# Substitutions in a minibinder against GldH

Our target is the gliding motility lipoprotein GldH from a Flavobacteriales bacterium: MTNRHVFITALVTLTLFVSSCDQEQFFFEAKVIEQGEWPLDYSPFFSFNTTDTSSYLDFYLDIRNNEKYRYRNIYTFIDMTFPNGRQLKDTIHFPNMATSDGAWTGKGIGGSYDNSILYKSRKKLPLPGDYKIKVTHAMRDTVLVGIEKVGIHIDLHNAK

Our starting design is a 63-residue minibinder: DEELIEELSELAEEYPEEGLDKISKKMDEILKEGGQEELYFRLRKLFNKYRKKNPGYPIDPYN

Predicted complex (target, then binder):
């Protein structure tokens, strides 16, 4: 047995680990909030087309905040328009963008923090066609300071 | 909803701090219960109208 066989086996094992993804991405998009200042009349808009009505999906709201954000929480309205024109409206509360001690809970270093908020789990899309998702901040500020990006990602749900 | 908006508007016109408090309270209730987006937007517009007229009104670190 040579060290070459052990090295090749370890490399293949590592490659398989890197290639083994538990969640497959169905959709991802994010919008930059200019100057980190999100006006109440700006609603980031996301659209996709699909024929897949059988997969189970997990829906995430993605928010990047910076050190200027003044609140420990965030509220948003998320409105989804189905291909037939029907709408589903959700109010999303994320209560812990910061701990009670003021530490940001999002992922990141250097003043920008990524928050990923699961708001729908194991849902099928009932119709083929064009879907639209609109996100509006539901804070009281006319301009919400300290939000750098707003996005949606949707993953295939890995049922167990 | 029209009656509530008019009542709160009249209150905030005559008693701005009490009006702002009641508008704020109703907005919090809607966010906690979910579902009434359009009423929330109307209340937020009303709130911002009277908050602008009353710049000393305190800011809550939770929405």
């Amino acid at each position: 047995m040579t060290n070459r066989h052990v090295f090749i086996t370890a490399l293949v094992t590592l490659t398989l680990f890197v290639s083994s993804c538990d969640q497959e991405q169905f959709f991802f998009e994010a919008k930059v909030i200019e100057q980190g200042e999100w006006p109440l009349d700006y609603s980031p808009f996301f659209s996709f087309n699909t024929t897949d009505t059988s997969s189970y999906l997990d829906f995430y709201l993605d928010i990047r905040n910076n050190e200027k954000y003044r609140y420990r929480n965030i509220y948003t309205f998320i409105d989804m328009t189905f291909p037939n024109g029907r709408q589903l409206k959700d109010t999303i509360h994320f209560p812990n963008m910061a701990t009670s001690d003021g530490a940001w809970t999002g992922k990141g270093i250097g003043g920008s923090y990524d928050n990923s908020i699961l708001y729908k789990s194991r849902k099928k899309l009932p119709l083929p066609g064009d879907y639209k998702i609109k996100v509006t901040h539901a804070m009281r500020d006319t301009v919400l300071v300290g939000i750098e990006k707003v996005g949606i990602h949707i993953d295939l749900h890995n049922a167990k | 909803d029209e009656e509530l908006i008019e009542e709160l508007s009249e209150l905030a016109e005559e008693y701005p701090e009490e009006g702002l408090d009641k508008i704020s309270k109703k907005m919090d209730e809607i966010l906690k219960e979910g579902g009434q987006e359009e009423l929330y937007f109307r209340l937020r517009k009303l709130f911002n109208k009277y908050r602008k007229k009353n710049p000393g009104y305190p800011i809550d670190p939770y929405n």

The site spans strands carrying the target's Tyr75, Phe77, Asp79 and Lys89, and a loop running from Ala138 through Arg140 to Thr142. The binder meets it with its second and third helices and its C-terminal tail.

All structures and binding effects here are computed, with nothing measured at the bench. Each trial makes substitutions in the best binder so far, which we call the reference, and is compared with it.

## Trial 1: lysine 25 to glutamate

We change lysine 25 to glutamate, and predicted affinity increases. Neither side chain makes a lasting contact with the target from this spot on helix 2, so contacts do not explain the gain. This design becomes the reference.

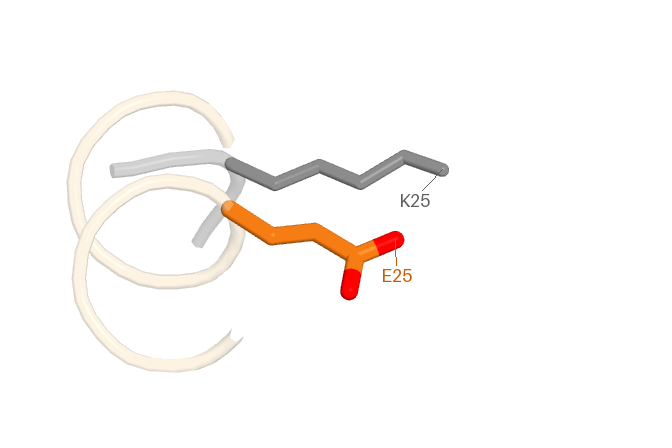
Lysine 25 to glutamate, old side chain gray and new orange, with no target residue (blue in other close-ups) near enough to draw. The close-ups each come from a single predicted structure, whose polar contacts are dashed; the text goes by what most predictions agree on, which may be fewer bonds.

## Trial 2: asparagine 63 to glutamine

Changing asparagine 63 to glutamine leaves predicted affinity about the same. In the current reference this last residue only grazes the target's Tyr71, Asn73 and Met139. Glutamine finds no regular partner, but there was probably little to lose. Asn63 stays.

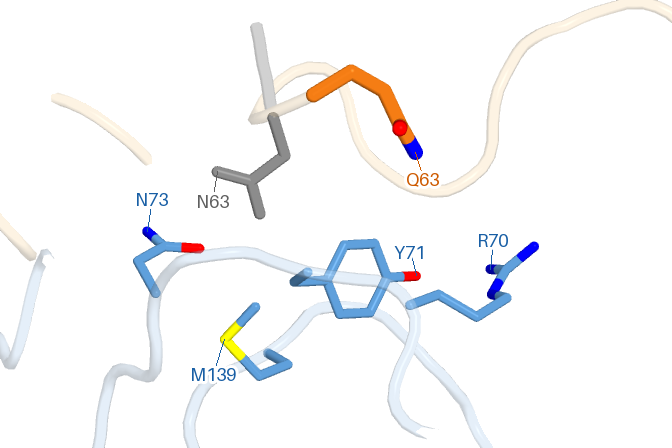
Asparagine 63 to glutamine, with the target's Arg70, Tyr71, Asn73 and Met139.

## Trial 3: glycine 35 to leucine

With glycine 35 to leucine, predicted affinity decreases. Gly35, in the loop between helices 2 and 3, brushes the target's Thr91. Leucine holds no contact, and nearby binder Glu37 stops packing against target Lys89. Glycine may allow a turn that leucine makes less easily.

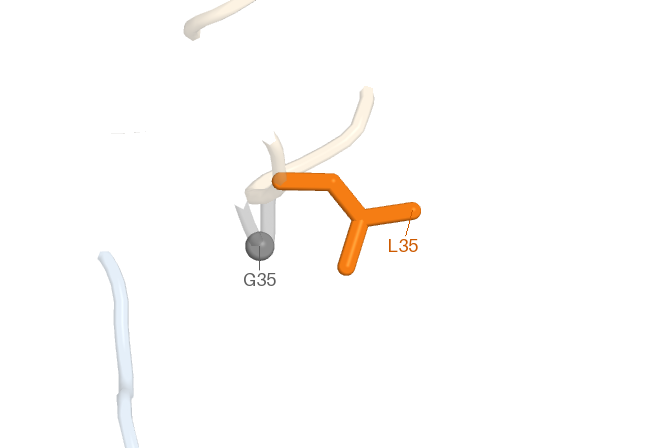
Glycine 35 to leucine, with no target residue close enough to show.

## Trial 4: aspartate 28 to lysine

Predicted affinity decreases sharply when we change aspartate 28 to lysine. From helix 2, Asp28 forms a salt bridge with the target's Arg140. The variant cannot be placed reliably on the target, plausibly because a positive charge now faces another.

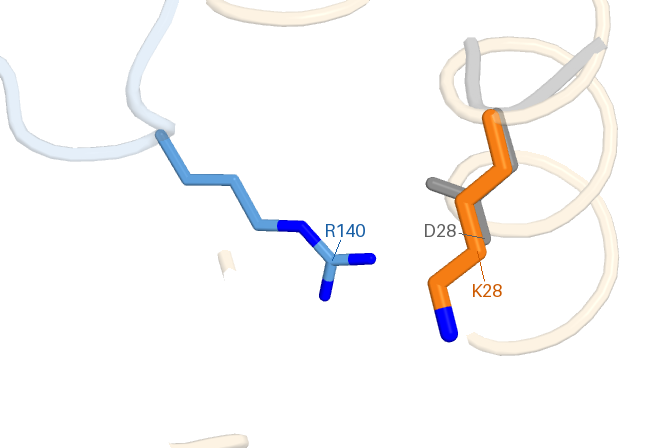
Aspartate 28 to lysine, beside the target's Arg140.

## Trial 5: glutamate 37 to glutamine, phenylalanine 47 to tyrosine, proline 58 to glutamate

We combine glutamate 37 to glutamine, phenylalanine 47 to tyrosine and proline 58 to glutamate, and predicted affinity holds roughly steady. Glu37, on helix 3, forms a salt bridge with target Lys89 but lies near the negative target Asp79. Glutamine gives up the bridge and hydrogen bonds to Asp79, perhaps an even trade.

The binder's Tyr47 rests against target Arg140 as phenylalanine does, and position 58 makes no lasting contact either way. The reference stands.

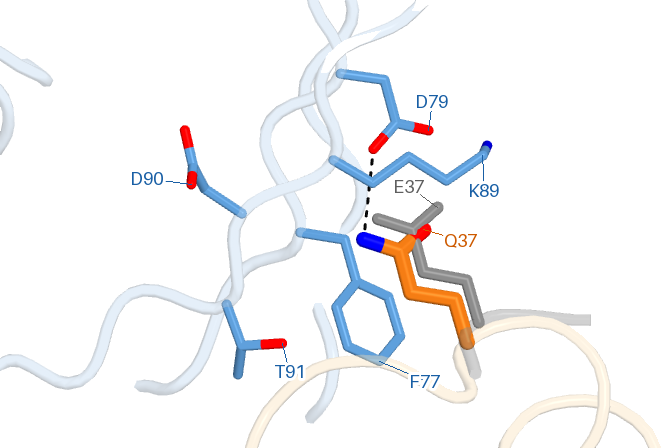
Glutamate 37 to glutamine, with the target's Phe77, Asp79 and Lys89.

## Trial 6: glutamate 37 to phenylalanine, phenylalanines 41 and 47 to tryptophan

Now we change glutamate 37 to phenylalanine and phenylalanines 41 and 47 to tryptophan, and predicted affinity decreases steeply. In the reference, these helix 3 residues cover the target's Phe77, Lys89, Thr136 and Arg140. No dependable complex emerges for the variant. The larger rings may crowd the interface, though we cannot single one out.

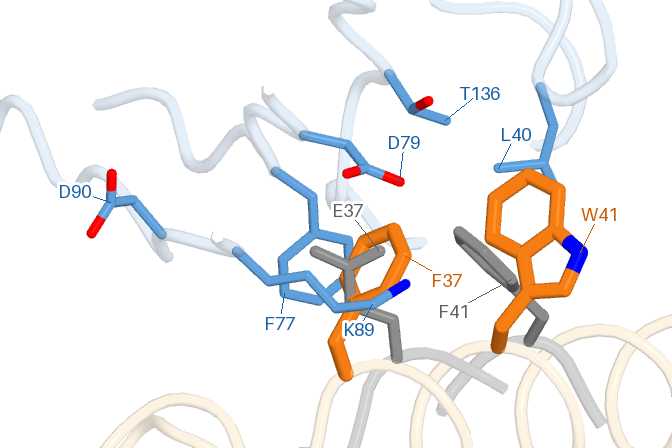
Glutamate 37 to phenylalanine and phenylalanine 41 to tryptophan, with the target's Phe77, Lys89 and Thr136.

## Trial 7: serine 24 to leucine

When we take serine 24 to leucine, predicted affinity decreases. Ser24, on helix 2, hydrogen bonds to target Arg140 through both side chain and backbone. Leucine merely leans on the arginine, and binder Met27 loses its own packing there. A larger, greasy side chain seems a poor exchange for the small hydroxyl.

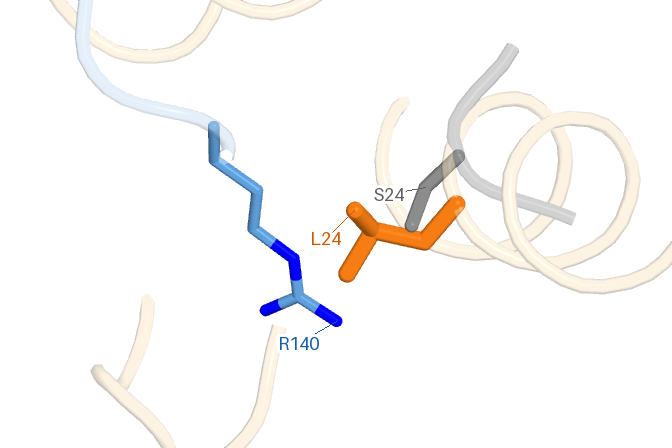
Serine 24 to leucine, beside the target's Arg140.

## Trial 8: aspartate 28 to leucine

Changing aspartate 28 to leucine decreases predicted affinity. Leucine reaches the target's Tyr75, but the salt bridge to target Arg140 goes, as does the backbone hydrogen bond from binder Ser24. Taken with the lysine trial, this suggests that removing the negative charge is costly and reversing it costlier.

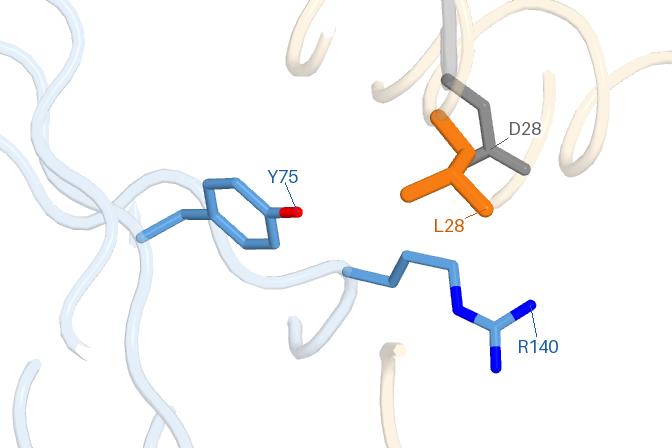
Aspartate 28 to leucine, with the target's Tyr75 and Arg140.

## Trial 9: serine 24 to phenylalanine

Serine 24 to phenylalanine brings a large decrease in predicted affinity. Where serine hydrogen bonds to target Arg140, we now have no trustworthy bound structure to inspect. Since phenylalanine fares worse than leucine, space here is probably limited.

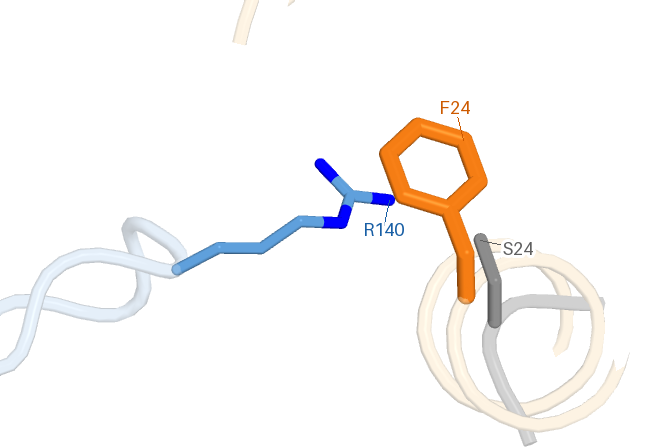
Serine 24 to phenylalanine, next to the target's Arg140.

## Trial 10: leucine 31 to lysine

We turn leucine 31 to lysine, and predicted affinity decreases greatly. Leu31, on helix 2, lies against the target's Tyr75 and Phe77. With lysine the binder's placement becomes uncertain, likely because burying a charge on this aromatic patch means stripping away its water.

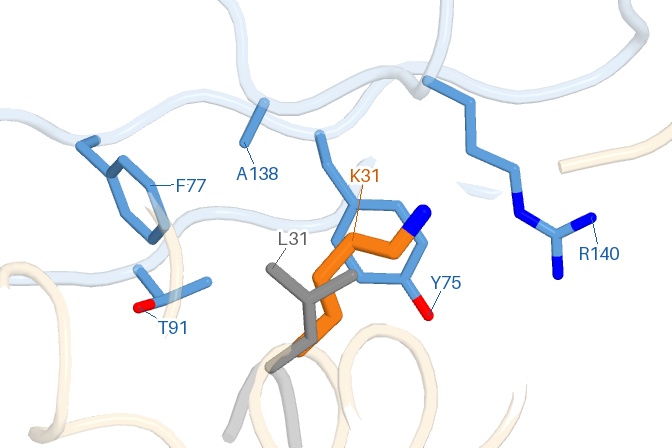
Leucine 31 to lysine, with target residues including Tyr75 and Phe77.

## Trial 11: methionine 27 to isoleucine

For methionine 27 to isoleucine, predicted affinity decreases sharply. Met27 reaches from helix 2 to pack against target Arg140, whereas the variant yields no convincing complex. Both residues are hydrophobic, so shape may be the issue: methionine is slim and flexible, while isoleucine branches next to the backbone.

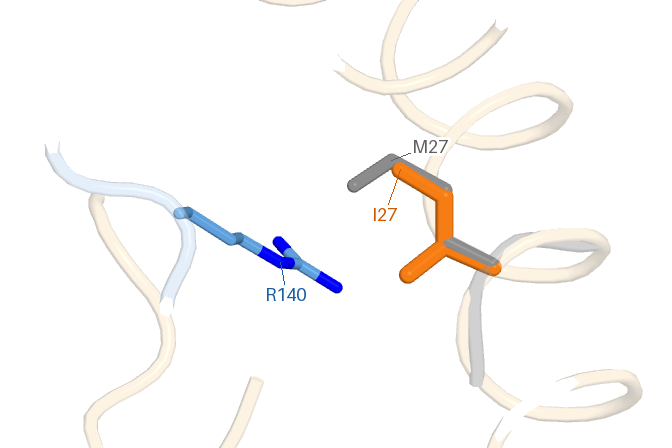
Methionine 27 to isoleucine near the target's Arg140, with the variant overlaid on the earlier design's pose.

## Trial 12: isoleucine 30 to leucine, glutamate 37 to arginine, asparagine 48 to glutamine

Together, isoleucine 30 to leucine, glutamate 37 to arginine and asparagine 48 to glutamine leave predicted affinity essentially unchanged. Position 30 stays out of contact. Arg37 switches the salt bridge from target Lys89 to Asp79 and hydrogen bonds to the backbone of target Asp90.

Gln48 keeps a hydrogen bond to the target's Arg140 backbone but leaves Thr142, and packing against target Ala138 and Thr136 is lost elsewhere. Gains and losses may cancel, and we carry none of these substitutions forward.

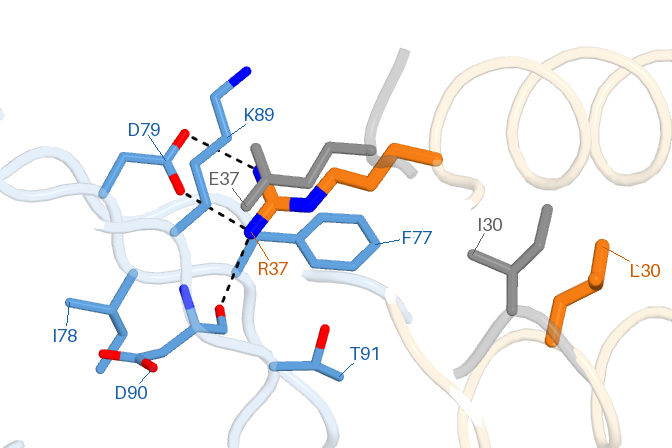
Glutamate 37 to arginine and isoleucine 30 to leucine, with the target's Phe77, Asp79, Lys89 and Asp90.

## Trial 13: tyrosine 62 to proline

We change tyrosine 62 to proline, and predicted affinity increases greatly. Although Tyr62 touches the target in the starting design, it has no stable contact in the reference. Proline nestles against the target's Tyr75, Met139 and Arg140, and its backbone hydrogen bonds to Asn73.

Its neighbours in the tail join in: Ile59 meets target Asp141, and the Asp60 backbone bonds to target Arg140. Meanwhile, binder Ser24 loses its hydrogen bonds to that arginine, and Met27 its packing. Proline restricts the backbone, so it may hold the tail in a shape that fits. This is our new reference.

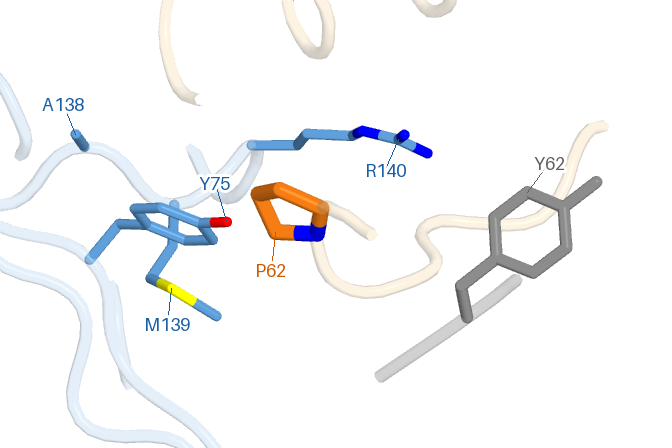
Tyrosine 62 to proline with the target's Tyr75, Met139 and Arg140, the old binder overlaid on the new pose.

## Trial 14: glutamate 6 to arginine, serine 24 to threonine, glutamate 37 to glutamine

With glutamate 6 to arginine, serine 24 to threonine and glutamate 37 to glutamine, predicted affinity increases. Position 6, on helix 1, has no regular target partner before or after. Ser24 by now only skims target Arg140, and threonine packs against it. Gln37 again trades the bridge to target Lys89 for a hydrogen bond to Asp79. We cannot apportion the credit, and all three enter the reference.

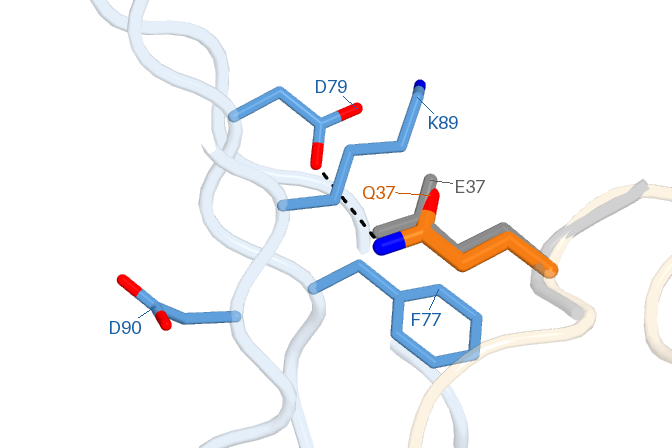
Glutamate 37 to glutamine, among the target's Phe77, Asp79, Lys89 and Asp90.

## Trial 15: glutamine 37 to asparagine, phenylalanine 41 to leucine, phenylalanine 47 to proline

Combining glutamine 37 to asparagine, phenylalanine 41 to leucine and phenylalanine 47 to proline decreases predicted affinity steeply. The original residues engage the target's Asp79, Phe77 and Arg140, and the variant has no reliable bound arrangement. Shorter side chains may fall out of reach, and proline may disrupt helix 3, but the effects cannot be separated.

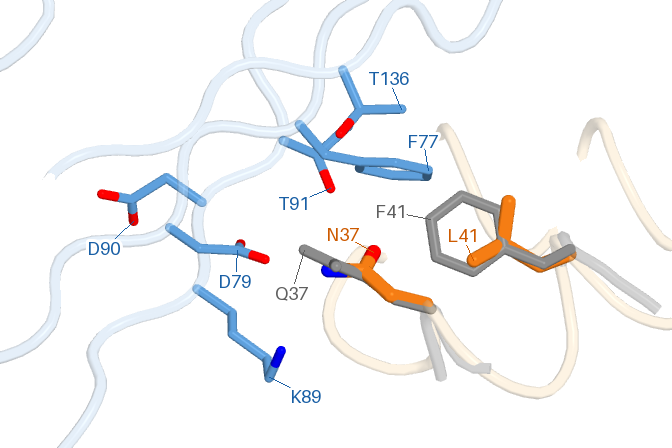
Glutamine 37 to asparagine and phenylalanine 41 to leucine near the target's Phe77 and Asp79, with the variant overlaid on the earlier pose.

## Trial 16: phenylalanine 47 to alanine

Take phenylalanine 47 to alanine, and predicted affinity decreases. The ring lies against target Arg140, and alanine loses that contact. Aromatic faces pair well with arginine's flat, positive group, which may be what is missing.

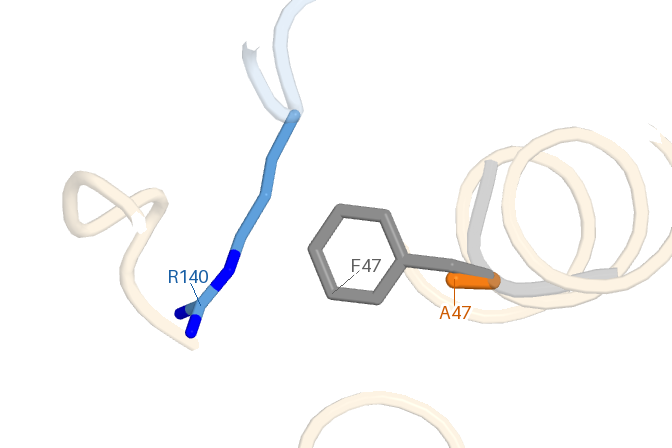
Phenylalanine 47 to alanine, beside the target's Arg140.

## Trial 17: methionine 27 to asparagine, asparagine 48 to glutamate, proline 61 to leucine

We change methionine 27 to asparagine, asparagine 48 to glutamate and proline 61 to leucine, and see a large decrease in predicted affinity. In the reference, Met27 grazes target Arg140, Asn48 hydrogen bonds to target Thr142, and Pro61 rests on target Tyr71. The variant's position is too uncertain to read, and any of the three could be responsible.

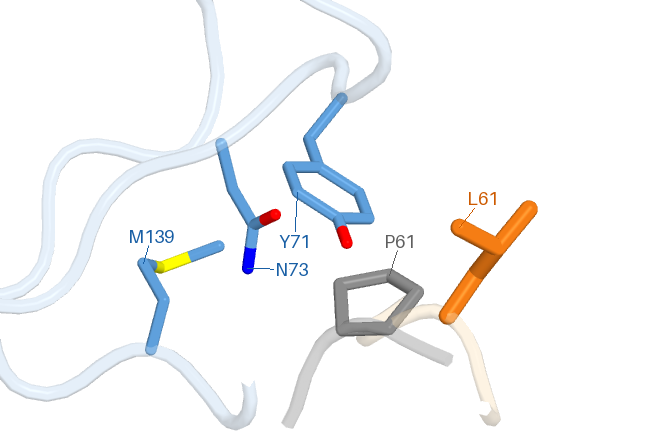
Proline 61 to leucine, with the target's Tyr71, Asn73 and Met139.

## Trial 18: tyrosine 40 to leucine

With tyrosine 40 to leucine, predicted affinity decreases sharply. From helix 3, Tyr40 contacts the target's Phe77 and Ala138 and hydrogen bonds to the Ala138 backbone. Leucine offers neither ring nor hydroxyl, which may be why no credible complex appears.

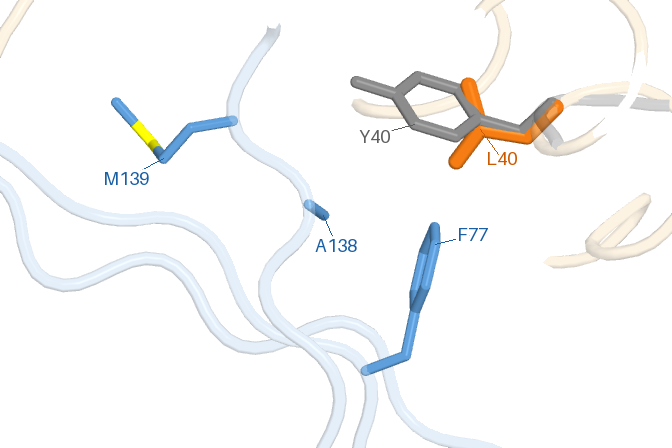
Tyrosine 40 to leucine near the target's Phe77, Ala138 and Met139, with the variant overlaid on the earlier pose.

## Trial 19: methionine 27 to phenylalanine

Changing methionine 27 to phenylalanine greatly decreases predicted affinity. Both side chains only brush target Arg140, but contacts shift elsewhere. Binder Phe47 comes off that arginine, and binder Arg44 moves its hydrogen bonds along the target backbone, from His137 and Met139 to Arg140 and Asp141. Binder Tyr40 gains a bond to the target's Met139 backbone. As with isoleucine, a less pliable shape may disturb the surrounding packing, and Met27 stays.

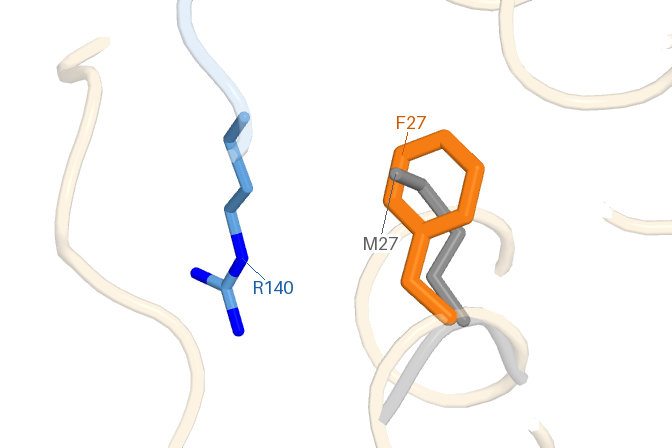
Methionine 27 to phenylalanine, next to the target's Arg140.

## The resulting design

The best design overall comes from trial 14: DEELIRELSELAEEYPEEGLDKITEKMDEILKEGGQQELYFRLRKLFNKYRKKNPGYPIDPPN

It carries glutamate 6 to arginine, serine 24 to threonine, lysine 25 to glutamate, glutamate 37 to glutamine and tyrosine 62 to proline. Its predicted affinity is far above the starting design's, and its interface is modelled with confidence.

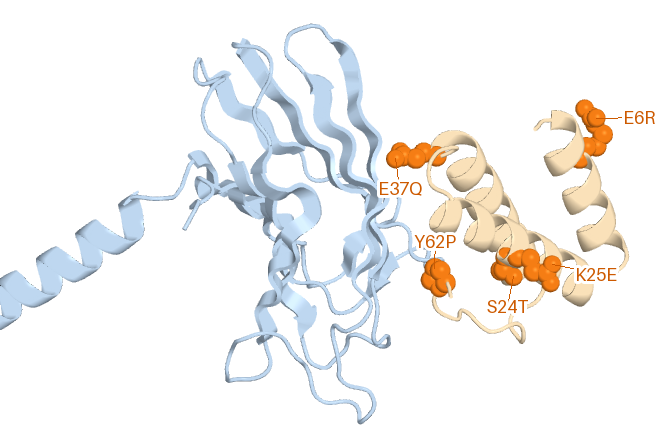
The whole final complex, target pale blue and binder pale orange, with side chains that differ from the start as orange spheres.

## What GldH wants from a binder

The predictions favor surrounding the target's Arg140 with a negative charge at binder position 28, an aromatic ring at 47 and a small residue such as threonine at 24. Methionine is preferred at 27, despite its light contact.

Over the target's Tyr75 and Phe77, they favor hydrophobic cover from binder Leu31, Tyr40 and Phe41, while binder Tyr40 and Arg44 hydrogen bond to the nearby target backbone. Position 37 appears to accept long polar side chains of differing charge. In the tail, proline at 62 gives the largest predicted gain.

The substitutions to avoid, by these predictions, are those that add much bulk at 24, put a branch or ring at 27, remove the acid at 28, place lysine at 31, replace the loop glycine at 35 with leucine, or take the rings from 40 and 47.